Designing a minibinder against a Bacteroidota helix-turn-helix regulator

The target was a helix-turn-helix transcriptional regulator from Bacteroidota.

Target sequence: MIENVCHKKEIMAIHDSMDVLSGKWKISILSSMCYYKERRFSDILNDLKGISNKQLSKELKELEQNKLVERTVLNTQPVAVNYKLTEYGWTLQDIIYNLANWGEKHRQVIFGDR

Starting binder sequence: SKEEELKLLKEIMELADKVIEGDNKEAEKRLDETIKKLIPLIEDPMSTAIMFFLGYAFTSGVMDKKEAAESIKRQAKWLYEDLERQ

Predicted structure:
């Protein structure tokens, strides 16, 4: 029997995606940057009720390490740090959009029209 | 506050209806502005992410504007009803 290489590769790819996108905050952080195009740290902190400074810093660092988000120091008074999606980060747009659509339909299936 | 969140959600549903009814550029602008006021008040991060994306779809042209407004209204209604039960 031919080894099931396609299934193994698909399973590993799903794991990679979950490693990058999993958790309470990453999808909302990325979605904020889709909507606003770019955001300062304090803006994201205010957008996401309940996230701590430490948690947001960690999430942004991980997204930057995965090349999804770029961090830019702005030449302003006072100095501000700006975040936006990289060109690679924008490739997640369709994935997140499809998840949102599926989630809306799933809610209708589970809870009905309310 | 809960009262402010409920007020904004109701306003979003009303503005969405005006957009669905037809060419109303003032309603389109106010809908986007009102979504931005709502977002910091949403407690559930997944609900926040959905509203971010629907707002993006509404303003960017990736989705038909009437269709996006309908999705925004459904999400706002769901959040409104969920918040009232608390």
């Amino acid at each position: 029997m031919i080894e099931n290489v396609c299934h193994k590769k698909e399973i590993m790819a799903i794991h990679d995606s979950m490693d990058v996108l999993s958790g309470k905050w990453k999808i909302s952080i990325l979605s904020s940057m889709c909507y606003y195009k770019e955001r300062r740290f304090s803006d994201i902190l205010n957008d996401l009720k309940g996230i701590s400074n430490k948690q947001l810093s960690k999430e942004l660092k991980e997204l930057e390490q995965n090349k999804l988000v770029e961090r830019t120091v702005l030449n302003t008074q006072p100095v501000a740090v700006n975040y936006k999606l990289t060109e690679y980060g924008w490739t997640l747009q369709d994935i997140i959009y499809n998840l949102a659509n599926w989630g809306e339909k799933h809610r209708q299936v589970i809870f009905g029209d309310r | 506050s809960k009262e402010e969140e409920l007020k904004l959600l109701k306003e979003i549903m009303e503005l969405a209806d005006k957009v669905i009814e037809g060419d109303n550029k003032e309603a389109e602008k106010r809908l986007d502005e009102t979504i931005k006021k709502l977002i910091p008040l949403i407690e559930d991060p997944m609900s926040t992410a959905i509203m971010f994306f629907l707002g993006y779809a509404f303003t960017s042209g990736v989705m038909d504007k009437k269709e996006a407004a309908e999705s925004i209204k459904r999400q706002a209604k769901w959040l409104y009803e969920d918040l009232e039960r608390q």

Every structure and outcome below was computed, and none was confirmed by experiment.

Candidate 1. E43->D seemed to leave predicted affinity intact. In a binder loop, glutamate and the shorter aspartate both formed a salt bridge with target K49, so either acid could evidently reach the lysine. The starting design remained the template, the best design so far and the basis for the next candidate.

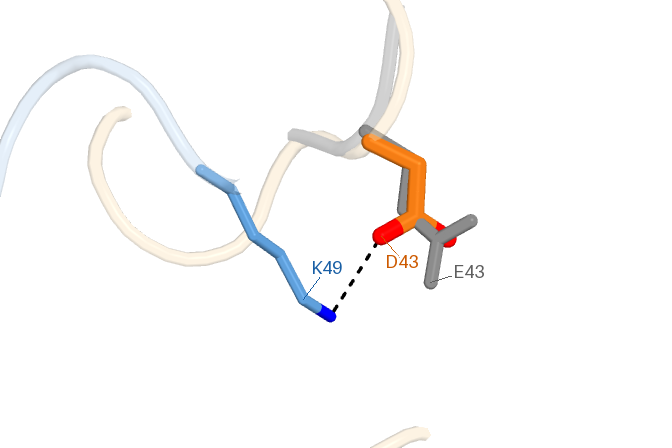
E43->D beside target K49, with the old side chain in gray, the new one in orange and target residues in blue. In every panel, a dashed line is a polar contact in that particular model; only those that persist from model to model count as bonds in the text.

Candidate 2. As a result of E81->I, predicted affinity was neither gained nor lost. In binder helix 4, the glutamate had only grazed target R114, whereas isoleucine rested against it. The closer contact brought no clear benefit, and the change was not kept.

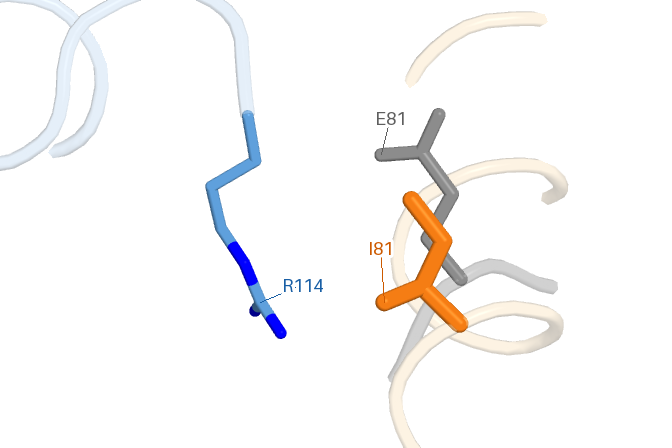
E81->I beside target R114.

Candidate 3. The variant with T48->I, F52->S and S71->R was expected to bind on par with the template. In binder helix 3, isoleucine settled against target L48, while serine kept contact with target S31 and Y35 but lost the phenylalanine's reach to S32, Y36 and D47. In helix 4, arginine gained a hydrogen bond to target N101 and a salt bridge with E104. Gains and losses may have cancelled, and the template stood.

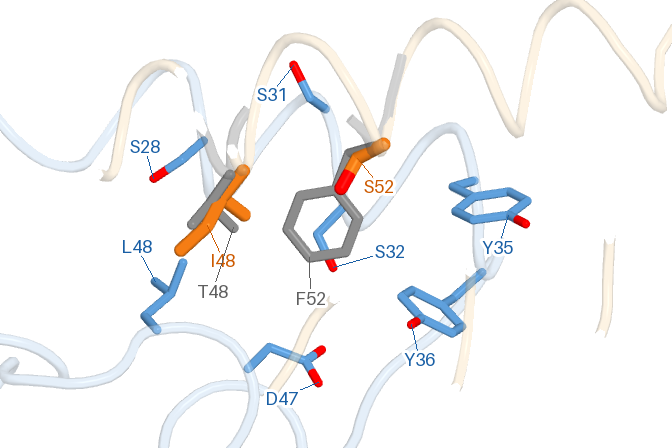
F52->S and T48->I with target S31, S32, Y35, Y36, D47 and L48.

Candidate 4. With P45->W and W78->D in place, the template was predicted to be the better binder. Binder P45, at the start of helix 3, had lain against target K24 and W25. Tryptophan there lost W25, although a backbone hydrogen bond to target S28 appeared. In helix 4, aspartate gave up most of W78's contact with target R107. Either loss could have been responsible, and both changes were discarded.

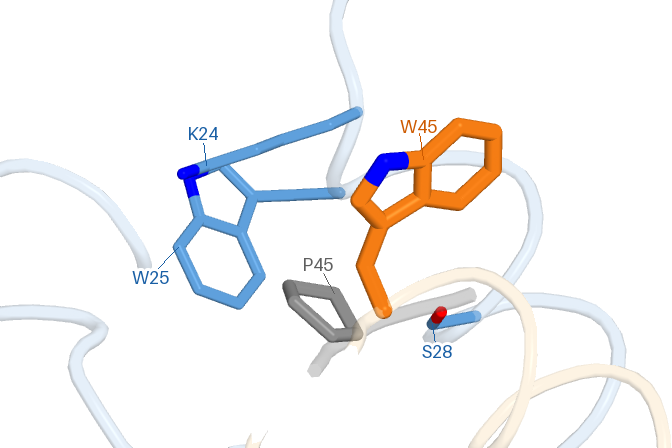
P45->W with target K24, W25 and S28.

Candidate 5. Consider P45->Q with G55->V. The pair hurt predicted binding and was dropped. The complex could not be modelled reliably, leaving the new contacts unknown. Glutamine removed the proline ring that had met target K24 and W25, while valine added bulk in helix 3 where glycine had skimmed target Y35. Their effects could not be separated.

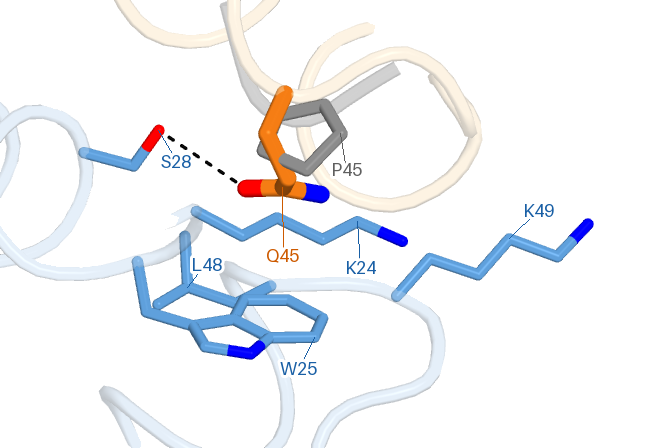
P45->Q with target K24, W25 and S28.

Candidate 6. F52->L seemed to enhance predicted affinity. Leucine, in the middle of helix 3, retained contact with target S31, S32 and Y35 but no longer reached Y36 or D47. Elsewhere, binder D32 drew closer to target Y35 as binder I39 left it, and binder Q75 formed a hydrogen bond to target R107. The smaller hydrophobic side chain may have let the binder seat more comfortably. This candidate became the template.

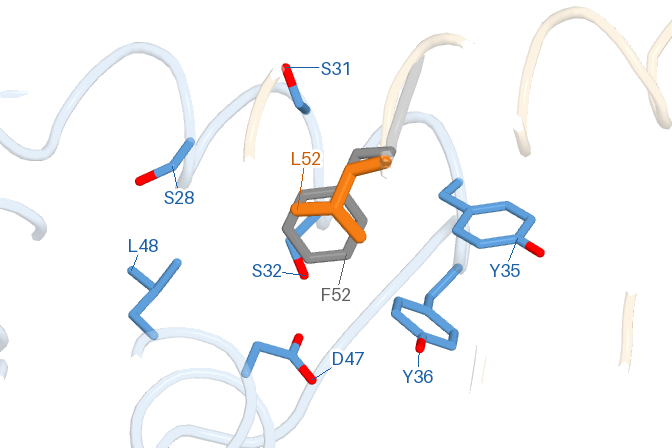
F52->L with target S31, S32, Y35, Y36 and D47.

Candidate 7. As a result of S47->T, Q75->D and W78->Q, predicted affinity fell. Threonine, like serine, only brushed target R107. Aspartate lost Q75's hydrogen bond to that arginine and put a negative charge near target E104. Glutamine made only glancing contacts where W78 had leaned on target R107 and F111. Charge repulsion and the missing aromatic surface were both plausible causes, and the template was retained.

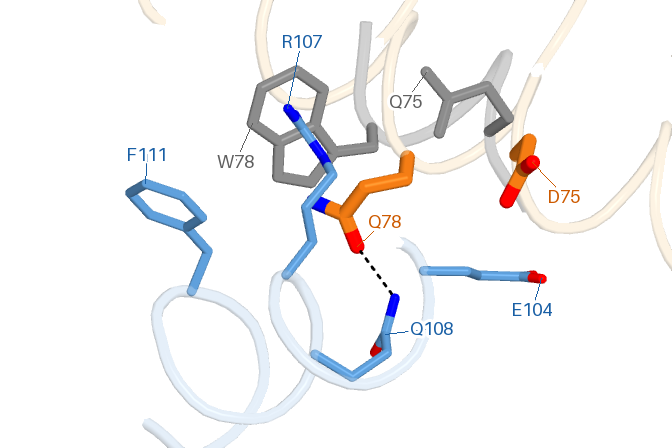
W78->Q and Q75->D with target E104, R107, Q108 and F111.

Candidate 8. The variant with Y56->W and S71->V was expected to bind more weakly than the template. In helix 3, tryptophan touched the same target residues as tyrosine, C34, Y35, W90 and Q93, but lost the hydrogen bond to Q93. Binder D32 also loosened against target Y35. Valine, like serine, hardly met target E104. The contacts pointed toward position 56 without isolating it, and neither change was kept.

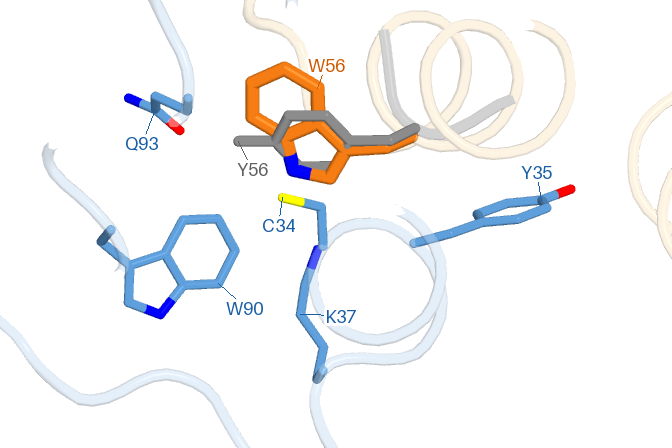
Y56->W with target C34, Y35, W90 and Q93.

Candidate 9. Once I39->N was made, the template was predicted to be by far the better binder. The isoleucine in helix 2 had pressed against target D47, whereas asparagine made only faint contact with D47, Y35 and Y36. New polar links from binder D44 and S47 to target R107 did not compensate. This single change suggested that the position needed nonpolar bulk, even beside an acidic residue, and it was rejected.

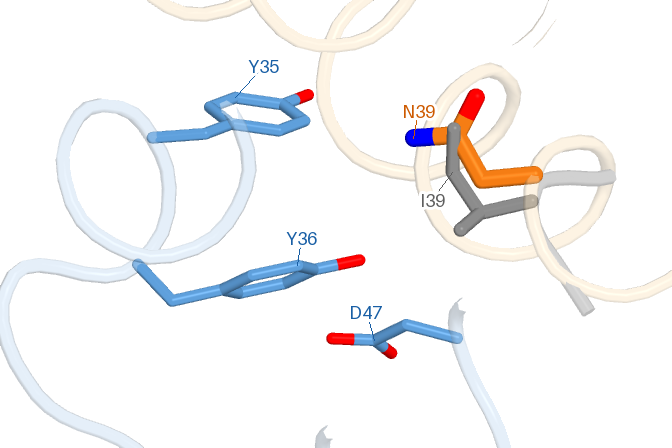
I39->N with target Y35, Y36 and D47.

Candidate 10. Next came M46->E. It did not alter predicted binding appreciably. The methionine in helix 3 had no consistent partner on the target, and glutamate just reached target R107. Binder D44 and S47 again bonded to that arginine, and the backbone of binder P45 to target S28. The contacts did not explain why these additions brought no gain. The template stayed.

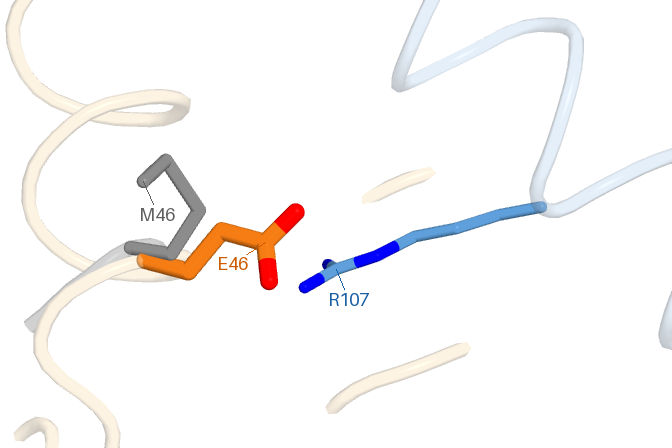
M46->E beside target R107.

Candidate 11. P45->E with L52->A seemed to diminish predicted affinity sharply, and no dependable binding arrangement emerged. The pair removed the proline beside target K24 and W25 and most of the side chain facing target S31, S32 and Y35. Since serine at 52 had been tolerated in candidate 3, a small residue there was not necessarily the cause. Both changes were discarded.

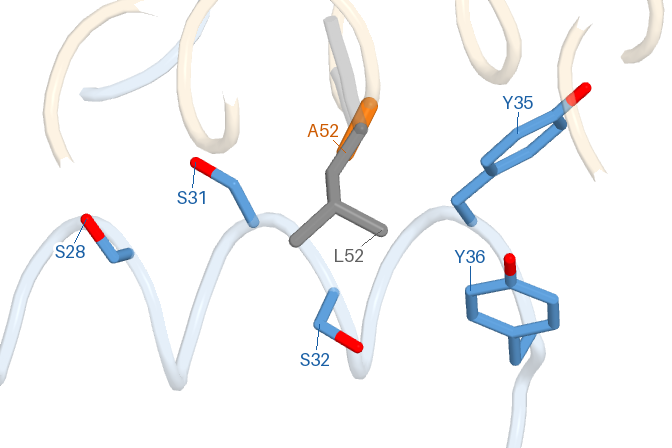
L52->A with target S31, S32, Y35 and Y36.

Candidate 12. As a result of K36->F, I39->V and E43->H, much predicted affinity was lost, and the binder's placement became uncertain. In the template, K36 of helix 2 had lain along target Y35 and Y36, I39 had met target D47, and E43 had paired with target K49. Histidine removed that acid and valine shortened a sensitive side chain, but no single change could be blamed. None was kept.

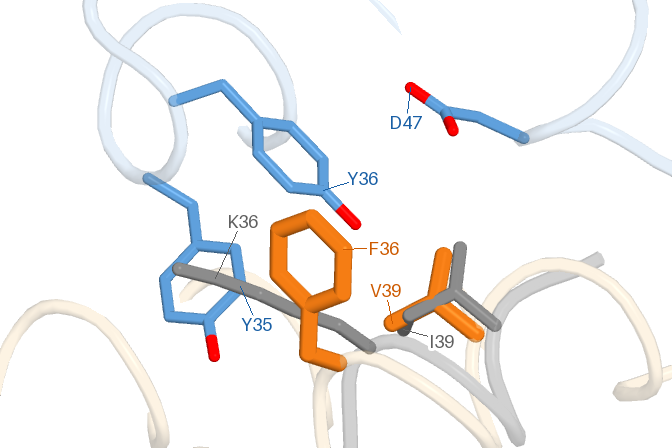
K36->F and I39->V with target Y35, Y36 and D47.

Candidate 13. The variant with L41->E and Y56->L was expected to bind far more weakly than the template, and it yielded no trustworthy complex. Binder L41, in helix 2, had scarcely touched target K49, so a charge there might instead have disturbed the binder's own fold. Leucine at 56 lacked both the ring that had met target C34, Y35 and W90 and the hydroxyl able to bond to Q93. The template stood.

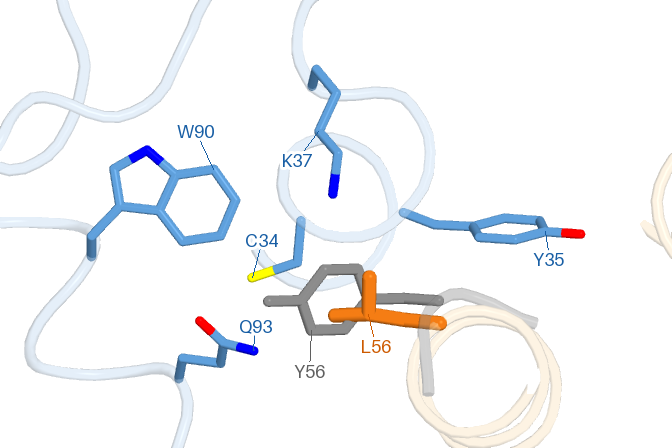
Y56->L with target C34, Y35, W90 and Q93.

Candidate 14. With E43->D and V62->K, the template was outperformed in predicted binding. Aspartate preserved the salt bridge with target K49. In the loop after helix 3, valine had merely grazed target Q93, whereas lysine formed a salt bridge with target D94. Binder Y56 eased away from Q93 but kept its hydrogen bond. Because E43->D alone had been neutral on the earlier template, the lysine probably supplied the gain. Both changes entered the template.

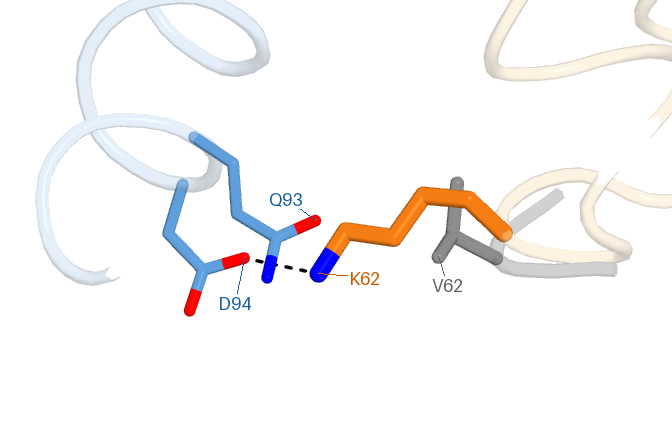
V62->K with target Q93 and D94.

Candidate 15. Consider L41->F, A57->L and S71->R. Together they helped predicted binding. Phenylalanine remained at the fringe of target K49. Leucine extended from helix 3 to target Y97, which alanine had not reached. Arginine replaced a marginal contact with a hydrogen bond to target N101 and a salt bridge with E104, as in candidate 3. The new hydrophobic and polar contacts may both have contributed, and all three changes were carried forward.

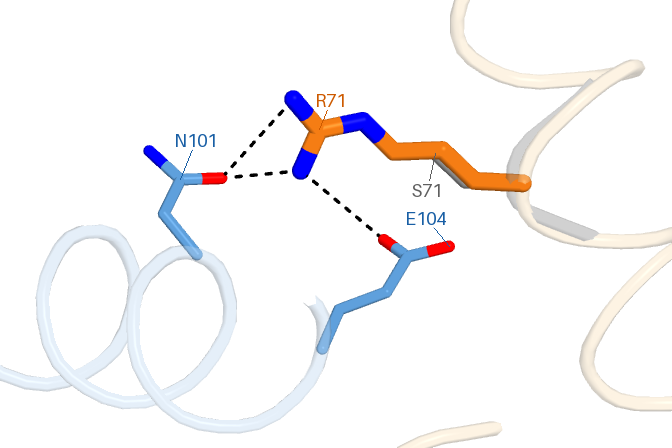
S71->R with target N101 and E104.

Candidate 16. F53->W, Y56->L and R71->K seemed to diminish predicted affinity greatly. In helix 3, tryptophan kept the phenylalanine's contacts with target I96 and Y97 and added S31, C34 and Q93. Leucine, however, lost target W90 and the hydrogen bond to Q93, and binder D32 loosened against target Y35. Lysine kept the salt bridge with target E104 but lost N101. The larger ring may have crowded the site, or the lost contacts may have mattered more. The changes were rejected.

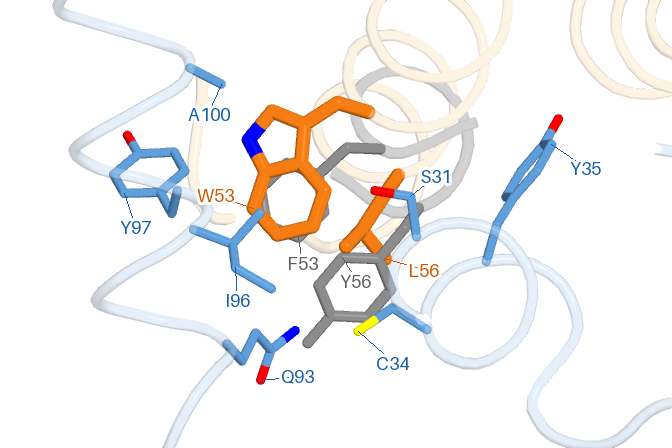
F53->W and Y56->L with target S31, C34, Y35, Q93, I96 and Y97.

The best design overall was candidate 15, carrying L41->F, E43->D, F52->L, A57->L, V62->K and S71->R. It was predicted to bind far better than the starting design, and its interface was modelled with confidence.

Final binder sequence: SKEEELKLLKEIMELADKVIEGDNKEAEKRLDETIKKLIPFIDDPMSTAIMLFLGYLFTSGKMDKKEAAERIKRQAKWLYEDLERQ

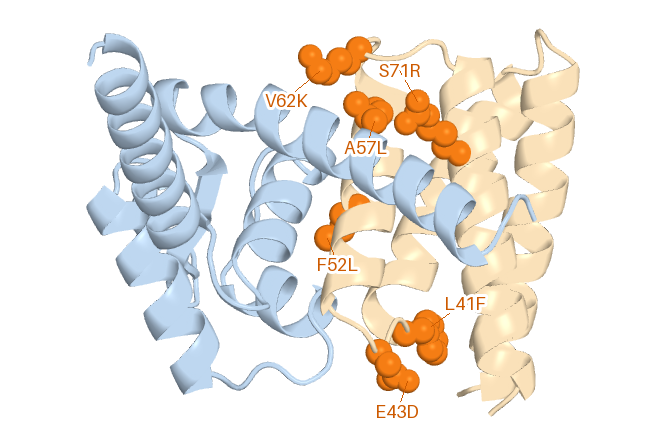
The final complex, with the target in pale blue, the binder in pale orange and side chains that differ from the start as orange spheres.

For this target, the predictions favored a largely hydrophobic face on binder helix 3. Leucine at 52 suited the surface around target S31 and S32 better than phenylalanine. Binder F53 and L57 met target Y97, and Y56 offered a ring to target C34, Y35 and W90 and a hydrogen bond to Q93. In helix 2, binder D32, I35 and K36 gathered around target Y35, while position 39 favored isoleucine beside target D47.

Around this core, the predictions favored complementary charges: either acid at binder 43 for target K49, lysine at 62 for D94, and arginine at 71, alongside binder R74, for E104.

The clearest thing to avoid was the polar asparagine at binder 39. Every candidate that replaced binder P45, Y56 or W78 also had weaker predicted binding, as did the one placing an acid at 75 near target E104, although these changes always came with others. Extra contacts alone, as at binder 46 and 81, did not ensure a predicted gain.